# Mutating a minibinder against a MarR family regulator

The target is a MarR family transcriptional regulator from Rhodospirillales.

Target sequence: MKCAPTTLYAATASGTSPPVLRRSGGPDPRIRSPLVVPEFLPFRFGSIFSKMVFDSTRAPEIYEGLSLRAWRVLALLASYPDITNAEMSALFGMDTATVTRAVAELKSKGLITTNRDPSDRRRVQNRLTDAGAALHDRIAPARIARGRRYEACFTPEELTQLHRLLDKLSRHVDAIFIEEWREERRRAAV

Starting binder: MRRKTREEIERDKYRAYARAYKLRRDDAKKELRKSSNESYRENLREAIRDYEDLIEAAEELLR

Structure prediction before any mutation:
Amino acid sequence: MKCAPTTLYAATASGTSPPVLRRSGGPDPRIRSPLVVPEFLPFRFGSIFSKMVFDSTRAPEIYEGLSLRAWRVLALLASYPDITNAEMSALFGMDTATVTRAVAELKSKGLITTNRDPSDRRRVQNRLTDAGAALHDRIAPARIARGRRYEACFTPEELTQLHRLLDKLSRHVDAIFIEEWREERRRAAV
Amino acid sequence: MRRKTREEIERDKYRAYARAYKLRRDDAKKELRKSSNESYRENLREAIRDYEDLIEAAEELLR
Repeated sequence: MKCAPTTLYAATASGTSPPVLRRSGGPDPRIRSPLVVPEFLPFRFGSIFSKMVFDSTRAPEIYEGLSLRAWRVLALLASYPDITNAEMSALFGMDTATVTRAVAELKSKGLITTNRDPSDRRRVQNRLTDAGAALHDRIAPARIARGRRYEACFTPEELTQLHRLLDKLSRHVDAIFIEEWREERRRAAV
Repeated sequence: MRRKTREEIERDKYRAYARAYKLRRDDAKKELRKSSNESYRENLREAIRDYEDLIEAAEELLR
């Protein structure tokens, strides 16, 4: 049946709520196709992400010499063991060069190993070593606590809906990209 | 140990996406078995359907 009603905030359903920036005189009059930055989701997500990345760099000693990209890969492998570089890129939107450099860093430090999947030799699986798992467990508590601080502005219902909406958007973006690849393939076949 | 062709690289990408979506679908199925909240359960069912569509679309690129 229908989901339980969302009582979080009716005003957030308005697609026409003006951002503060729209009351500051509007865009440069030479612009014929204005992009309304405060309403453009890619810029909004980029801004929030950038703020959180900056926060992550304020205490670099927490990461015990890992780059932030290597920490992200370490954490992903703790949650999704035995995935490949390409699967990490697909799951988390990390570009392949970034994943490759992070994996190389982790391997050079003895924190992960790679092995071919016995059921598909084309797949090179990444796996934490004991040292990698131990390092993850030293770093993760601080990151988990920080994540809860970011969530603290939400009710449990708001947080549930936020995750649902983020997941829905993520799947939709993937559907757009896959359809573009299918179109490219159809055009190449002619 | 030879270099992959452009076509092989693209096929590996499609396989990786199909596998990634299977992992996310299976995670949602595990959450569904653990949850008793009906609203959350319906969100998980929606996600599972979407991932099944994404899996099929990615596998079509391999055929």

All structures and binding effects described here are computed predictions, not measurements.

## E46→D/A57→S

Each variant is compared with the reference, the best design so far, initially the starting binder. Binder E46 forms a salt bridge with target K168, while binder A57 grazes target I178 and R182. Does E46→D/A57→S weaken binding?

Result: Not weaker, just equivalent in the prediction. The shorter D46 loses the bridge and only brushes target R171, while S57 sits much as alanine did. That bridge seems dispensable.

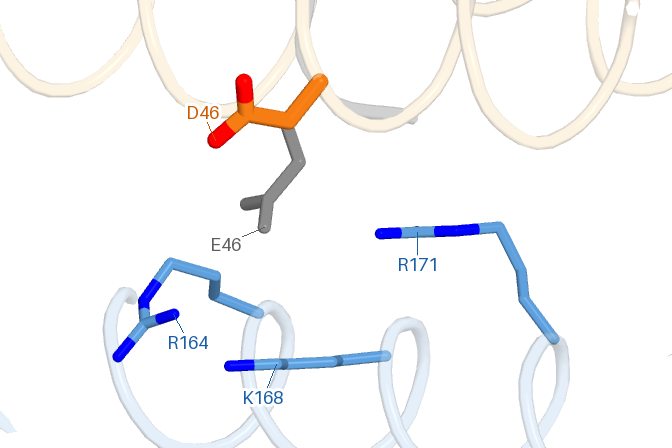
E46→D near target R164, K168 and R171, with the old side chain gray, the new one orange and target residues blue. These views use one predicted model apiece and draw its polar contacts as dashes; some don't hold up in repeat predictions, and the text doesn't count them.

## L23→M/D50→S

Binder L23 rests against target Y80, and binder D50 pairs with target R171. Does L23→M/D50→S bind more tightly or more loosely than the reference?

Result: Neither; it is predicted to bind about as well. M23 shifts to target I83 and E87, and S50 hydrogen-bonds to R171. Each probably trades one useful contact for another.

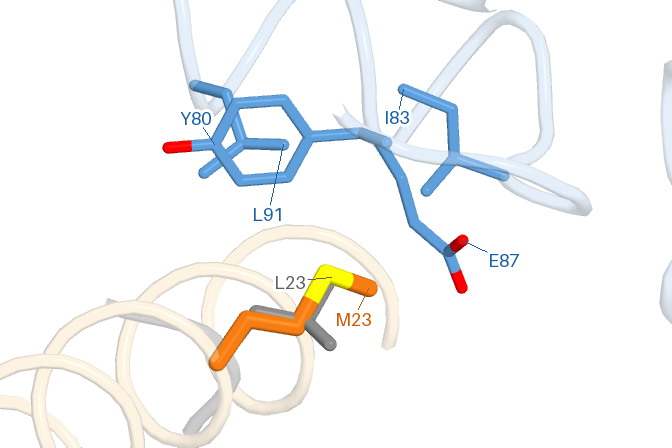
L23→M with target Y80, I83, E87 and L91.

## L23→N/A57→I

Binder L23 meets target Y80, and A57 lies at the fringe of target I178 and R182. Would L23→N/A57→I be worth keeping?

Result: No, predicted binding declines. N23 finds no lasting partner. I57 presses against I178 and R182, but binder Y17 loses target W181. Either the lost hydrophobic contact at 23 or crowding at 57 could be responsible.

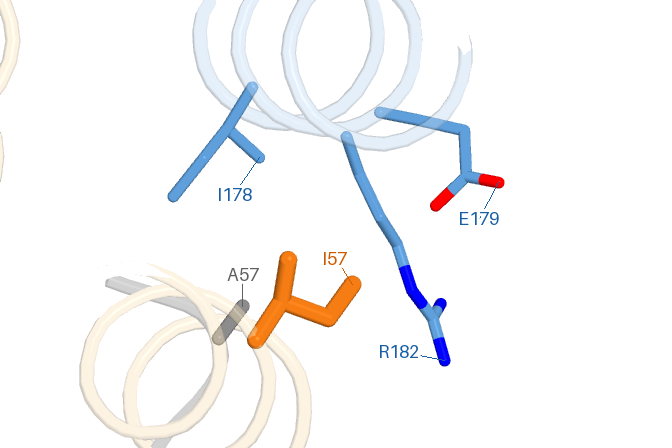
A57→I with target I178, E179 and R182.

## L54→V/R63→Q

Binder L54 lies against target R171, D174 and A175, and binder R63 has a backbone hydrogen bond to target R185. After L54→V/R63→Q, does binding go down?

Result: Yes, it goes down in the model. Q63 keeps the backbone bond, but V54 only skims target I178. Valine may be too short to span the gap, though the charge removed at 63 could also matter.

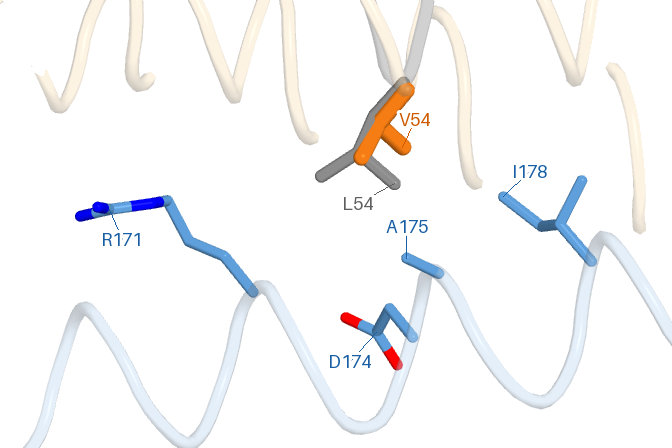
L54→V with target R171, D174, A175 and I178.

## R24→K/S39→T

Binder R24 touches target L91 and hydrogen-bonds to its backbone; binder S39 has no stable partner. Claim: R24→K/S39→T binds better than the reference. Agree or disagree?

Result: Disagree; the prediction is about equal. K24 stays against L91 without the hydrogen bond, and T39 remains unengaged. That bond appears to contribute little.

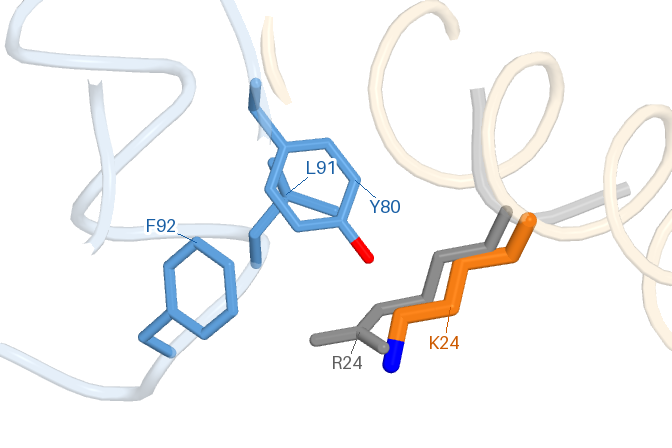
R24→K with target Y80, L91 and F92.

## A16→K/A47→F

Binder A16 nestles against target A86 and E87, and binder A47 just reaches target R171. Is A16→K/A47→F a stronger or a weaker candidate?

Result: Much weaker, the model suggests. The binder can no longer be placed reliably, so there are no contacts to interpret. Both mutations put bulk where only a methyl group stood, making crowding a plausible cause.

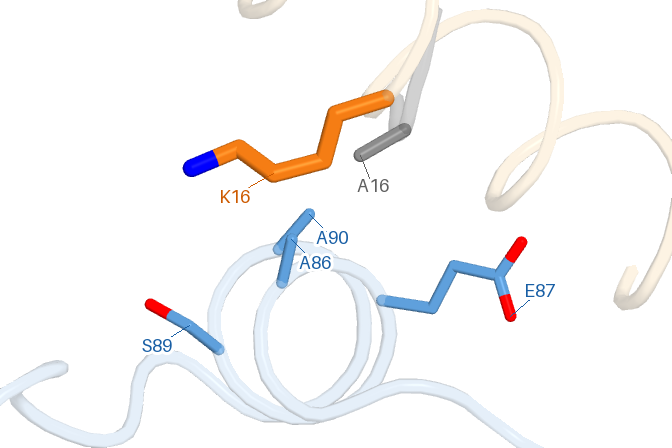
A16→K with target A86, E87, S89 and A90.

## Y21→R/L61→D

Binder Y21 hydrogen-bonds to target D174 and touches I178. Binder L61 lies against target W181 and R182, its backbone bonded to R185. Does Y21→R/L61→D make a weaker binder?

Result: Yes, a weaker one is predicted. R21 gains a salt bridge with D174 and a hydrogen bond to the backbone of target A90. However, D61 retains only a glancing contact with R185, and binder K13 and Y17 leave W181. The new polar bonds probably cannot repay the disturbed packing around that tryptophan.

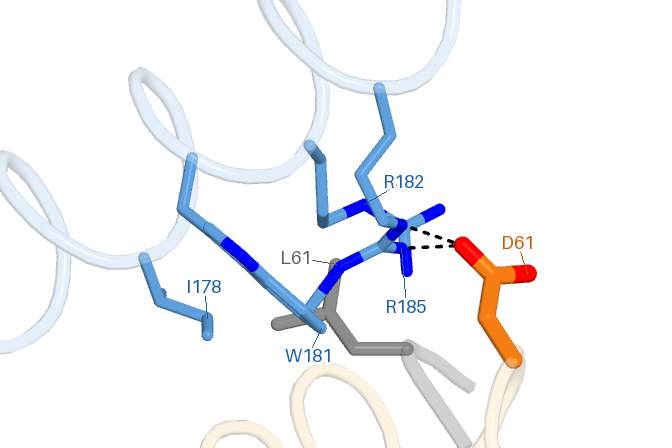
L61→D with target I178, W181, R182 and R185.

## K13→H/E42→Y

Binder K13 lies along target W181, while binder E42 makes no consistent contact. Does K13→H/E42→Y bind more tightly or more loosely?

Result: More loosely, by prediction. Neither new residue engages the target. Lysine's long, positively charged side chain suits an aromatic ring, and losing that pairing is the likeliest cost.

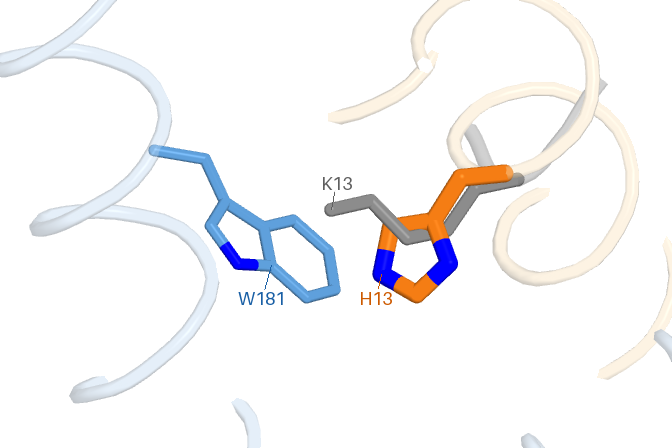
K13→H with target W181.

## R19→D/D27→L

Binder R19 forms a salt bridge with target E87, despite also touching the positive R123. Binder D27 hydrogen-bonds to target Y80. Is R19→D/D27→L worth adopting?

Result: No, computed binding declines. D19 bridges to R123 but now faces the like charge of E87, and L27 touches Y80 without a hydrogen bond. Reversing the charge seems merely to move the repulsion, while packing is lost elsewhere, including binder Y21 against target I178.

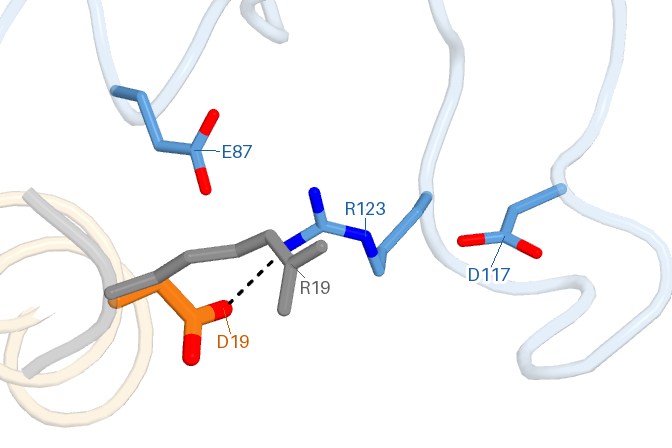
R19→D with target E87, D117 and R123.

## L54→N/A57→G

Binder L54 covers target R171, D174 and A175, and nearby A57 grazes target I178 and R182. Does binding fall after L54→N/A57→G?

Result: No, predicted binding rises instead, and this variant becomes the reference. N54 hydrogen-bonds to the backbone of R171 and touches A175 and I178, while G57 keeps only light contact. Binder Y17 gains target D174, and binder Y21 and E46 gain R171, although the Y21 contact with I178 and the D27 bond to target Y80 disappear. The amide may anchor the second helix while glycine lets it settle, but their contributions cannot be separated.

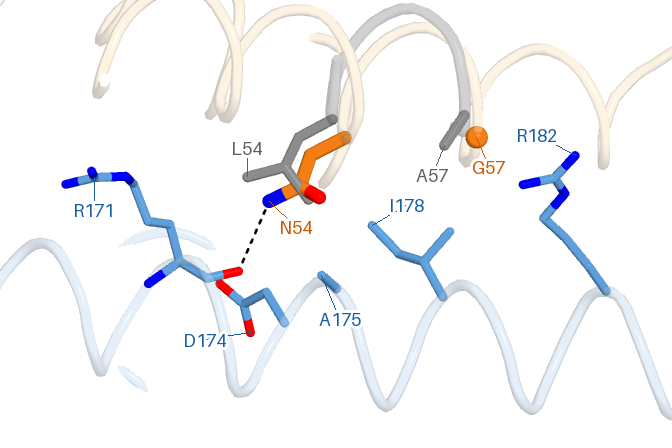
L54→N/A57→G with target R171, D174, A175, I178 and R182.

## Y14→F/R19→Y

Binder Y14 leans on target W181, and R19 pairs with target E87. Claim: Y14→F/R19→Y improves on the new reference. Agree or disagree?

Result: Disagree; it is predicted to bind far worse. F14 still meets W181, and Y19 touches E87 without a salt bridge. Binder E46 also loses its bridge to target R171. Both replacements of R19 accompany a decline, suggesting that its positive charge matters, although the missing hydroxyl at 14 may contribute.

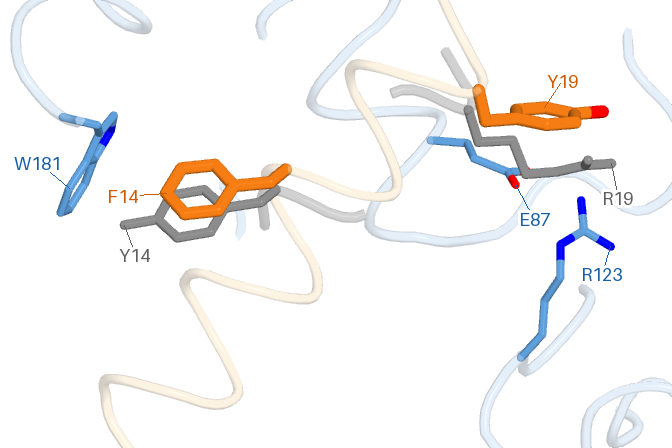
Y14→F/R19→Y with target E87, R123 and W181.

## K13→M/A16→G

Binder K13 contacts target W181, and A16 fits against target A86 and E87. Would K13→M/A16→G be stronger or weaker?

Result: Weaker, according to the model. M13 preserves the W181 contact without the charge, while G16 only skims A86, E87 and A90. Binder R15 and R19 lose their packing against target R122 and R123. Alanine's methyl group probably fills a small space and steadies the helix, and methionine may not fully replace lysine.

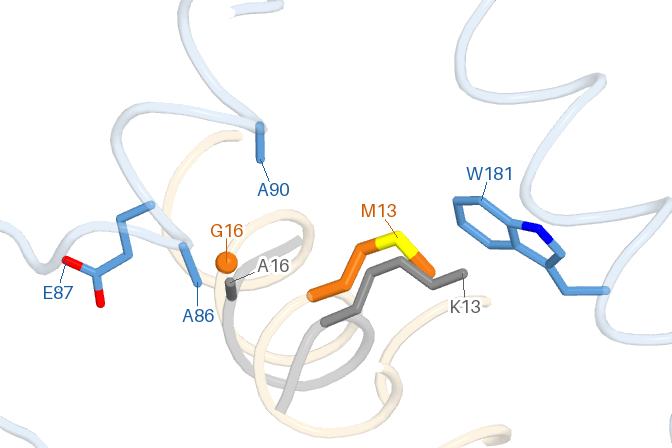
K13→M/A16→G with target A86, E87, A90 and W181.

## Y51→N/E60→W

In the reference, binder Y51 hydrogen-bonds to target D167 and touches R171. Binder E60 forms a salt bridge with target R182 and a backbone bond to R185. Does Y51→N/E60→W weaken the binder?

Result: Yes, weaker binding is expected. N51 hardly reaches R171, and W60 lies against R182 and R185 without either bond. Binder Y21 also loses its hydrogen bond to target D174. The larger ring apparently cannot make up for these polar losses.

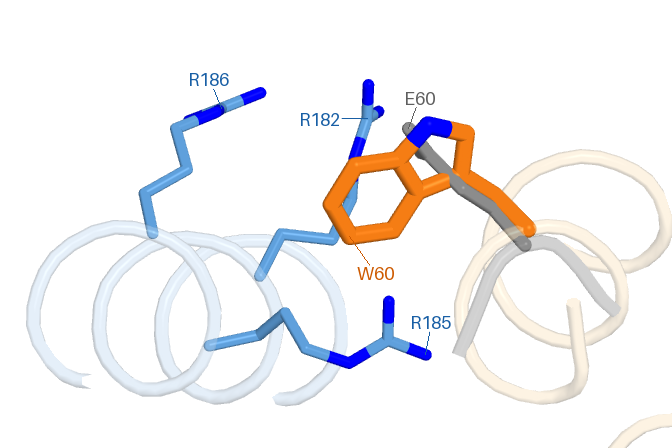
E60→W with target R182, R185 and R186.

## R6→L/G57→P

Binder R6 has no regular target partner, and G57 sits lightly beside target I178 and R182. Does R6→L/G57→P bind more tightly or more loosely?

Result: Far more loosely, in the prediction, with no trustworthy arrangement of the complex. Proline lacks the backbone hydrogen that a helix needs, so it may distort the binder's second helix, though R6→L is not tested alone.

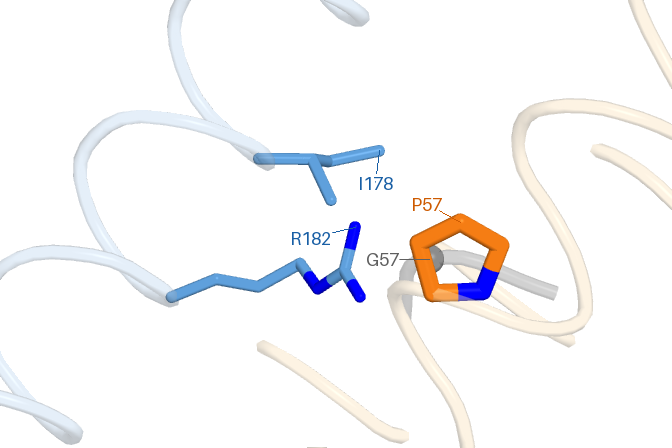
G57→P with target I178 and R182.

## Y17→H/R24→M

Binder Y17 spans target A90, D174 and W181, while R24 bonds to the backbone of target L91. Would Y17→H/R24→M be worth keeping?

Result: No, modelled binding declines. H17 keeps A90 and W181 but misses D174, and binder Y21 loses its hydrogen bond there too. M24 touches L91 without bonding. Since losing that backbone bond was tolerated earlier, the smaller ring at 17 or the missing charge at 24 is a likelier cause.

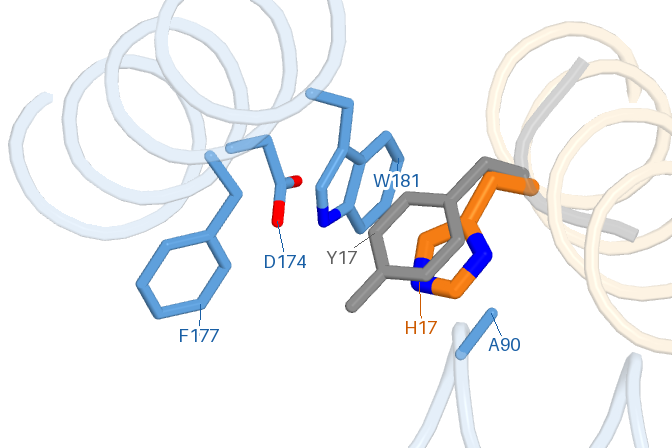
Y17→H with target A90, D174, F177 and W181.

## D12→E/R24→K

Binder D12 only brushes target A86, and R24 holds target L91. After D12→E/R24→K, does binding go down?

Result: No, it goes up in the prediction, making this the new reference. The longer E12 settles against A86, and K24 leaves L91 for a salt bridge with target D167. R24→K formed no such bridge in the earlier, neutral variant, so its value may depend on the surrounding mutations, or the gain may come from E12.

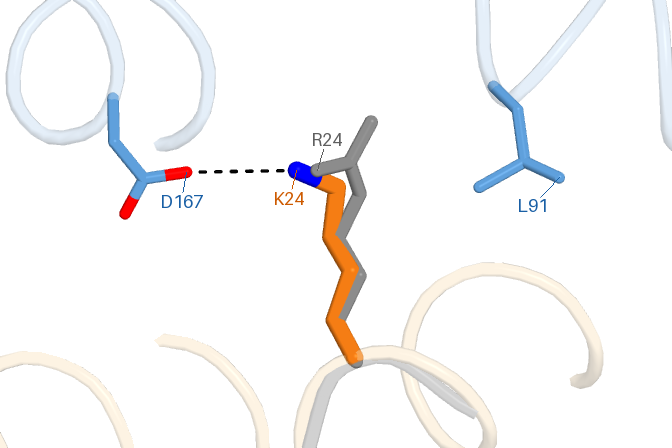
R24→K with target L91 and D167.

## A16→R/E60→V

Binder A16 tucks against target A86 and E87, and E60 pairs with target R182. Claim: A16→R/E60→V beats the reference. Agree or disagree?

Result: Disagree; computed binding is far worse. R16 contacts A86 and A90, but binder E12 loses A86 and Y17 loses A90, as though arginine wedges the surfaces apart. V60 gives up the salt bridge and scarcely meets R182. Either mutation could be costly.

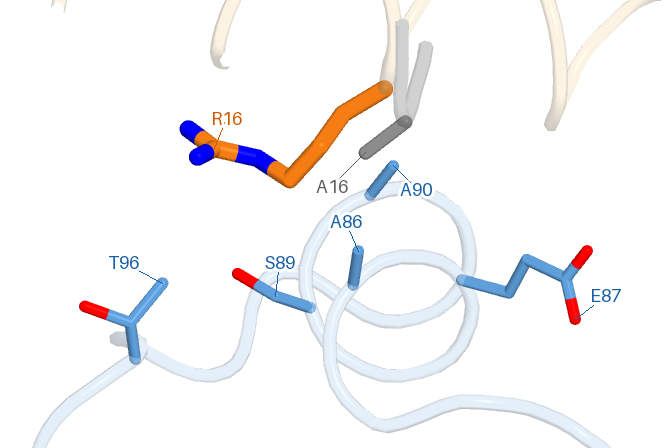
A16→R with target A86, E87, S89, A90 and T96.

## Y17→K/K24→H

Binder Y17 contacts target A90, D174 and W181, and K24 pairs with target D167. Is Y17→K/K24→H a stronger or a weaker candidate?

Result: Much weaker, the prediction says. K17 keeps A90 and bridges to D174 but abandons W181, as does binder K13. H24 has no lasting partner. The new bridge seemingly cannot replace both the aromatic packing and the D167 pairing.

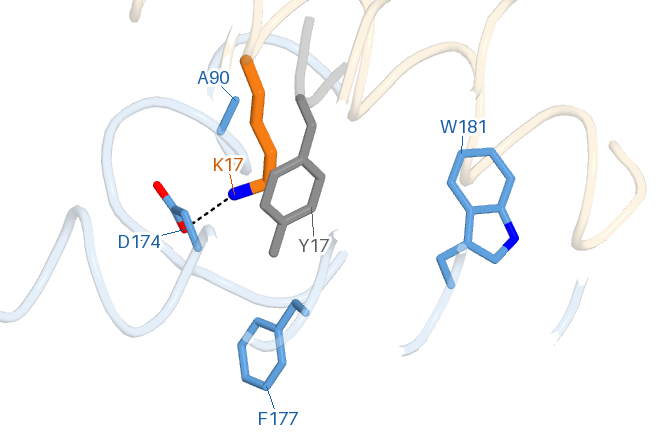
Y17→K with target A90, D174, F177 and W181.

## What the target wants from a binder

The best design carries D12→E/R24→K/L54→N/A57→G. It is predicted to bind far better than the starting binder, with a confidently modelled interface.

Final binder: MRRKTREEIEREKYRAYARAYKLKRDDAKKELRKSSNESYRENLREAIRDYEDNIEGAEELLR

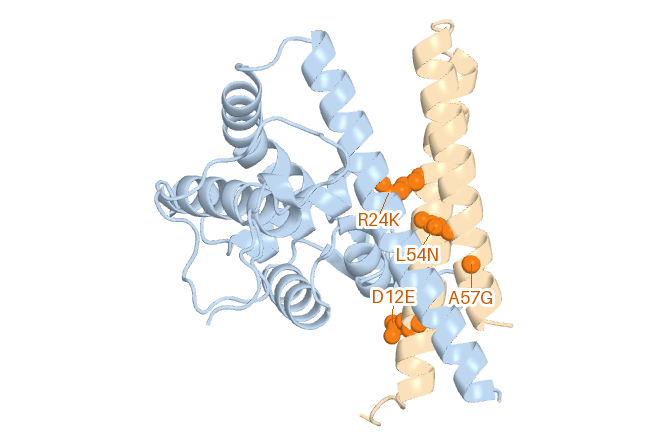
The final complex, with the target pale blue, the binder pale orange and side chains that differ from the start as orange spheres.

Because mutations came in pairs, preferences at single positions remain inferences. The predictions favor surrounding target W181 with binder K13, Y14, Y17 and L61, which supply aromatic rings and long or hydrophobic side chains. Against target A86 and E87, they favor alanine at binder position 16, flanked by E12 and a positive R19.

Along the target's charged helix, they favor complementary partners: binder K24 and Y51 for D167, Y21 for D174, and E60 for R182. Binder E46 and D50 pair with target R171, although aspartate at 46 and serine at 50 were tolerated in the starting design. Binder position 54 does well with an amide that reaches the target backbone, together with a very small residue at 57.

The predictions argue against bulk or glycine at binder position 16, isoleucine or proline at 57, removing the charges at 19 and 60, and giving up packing around target W181 to gain a salt bridge.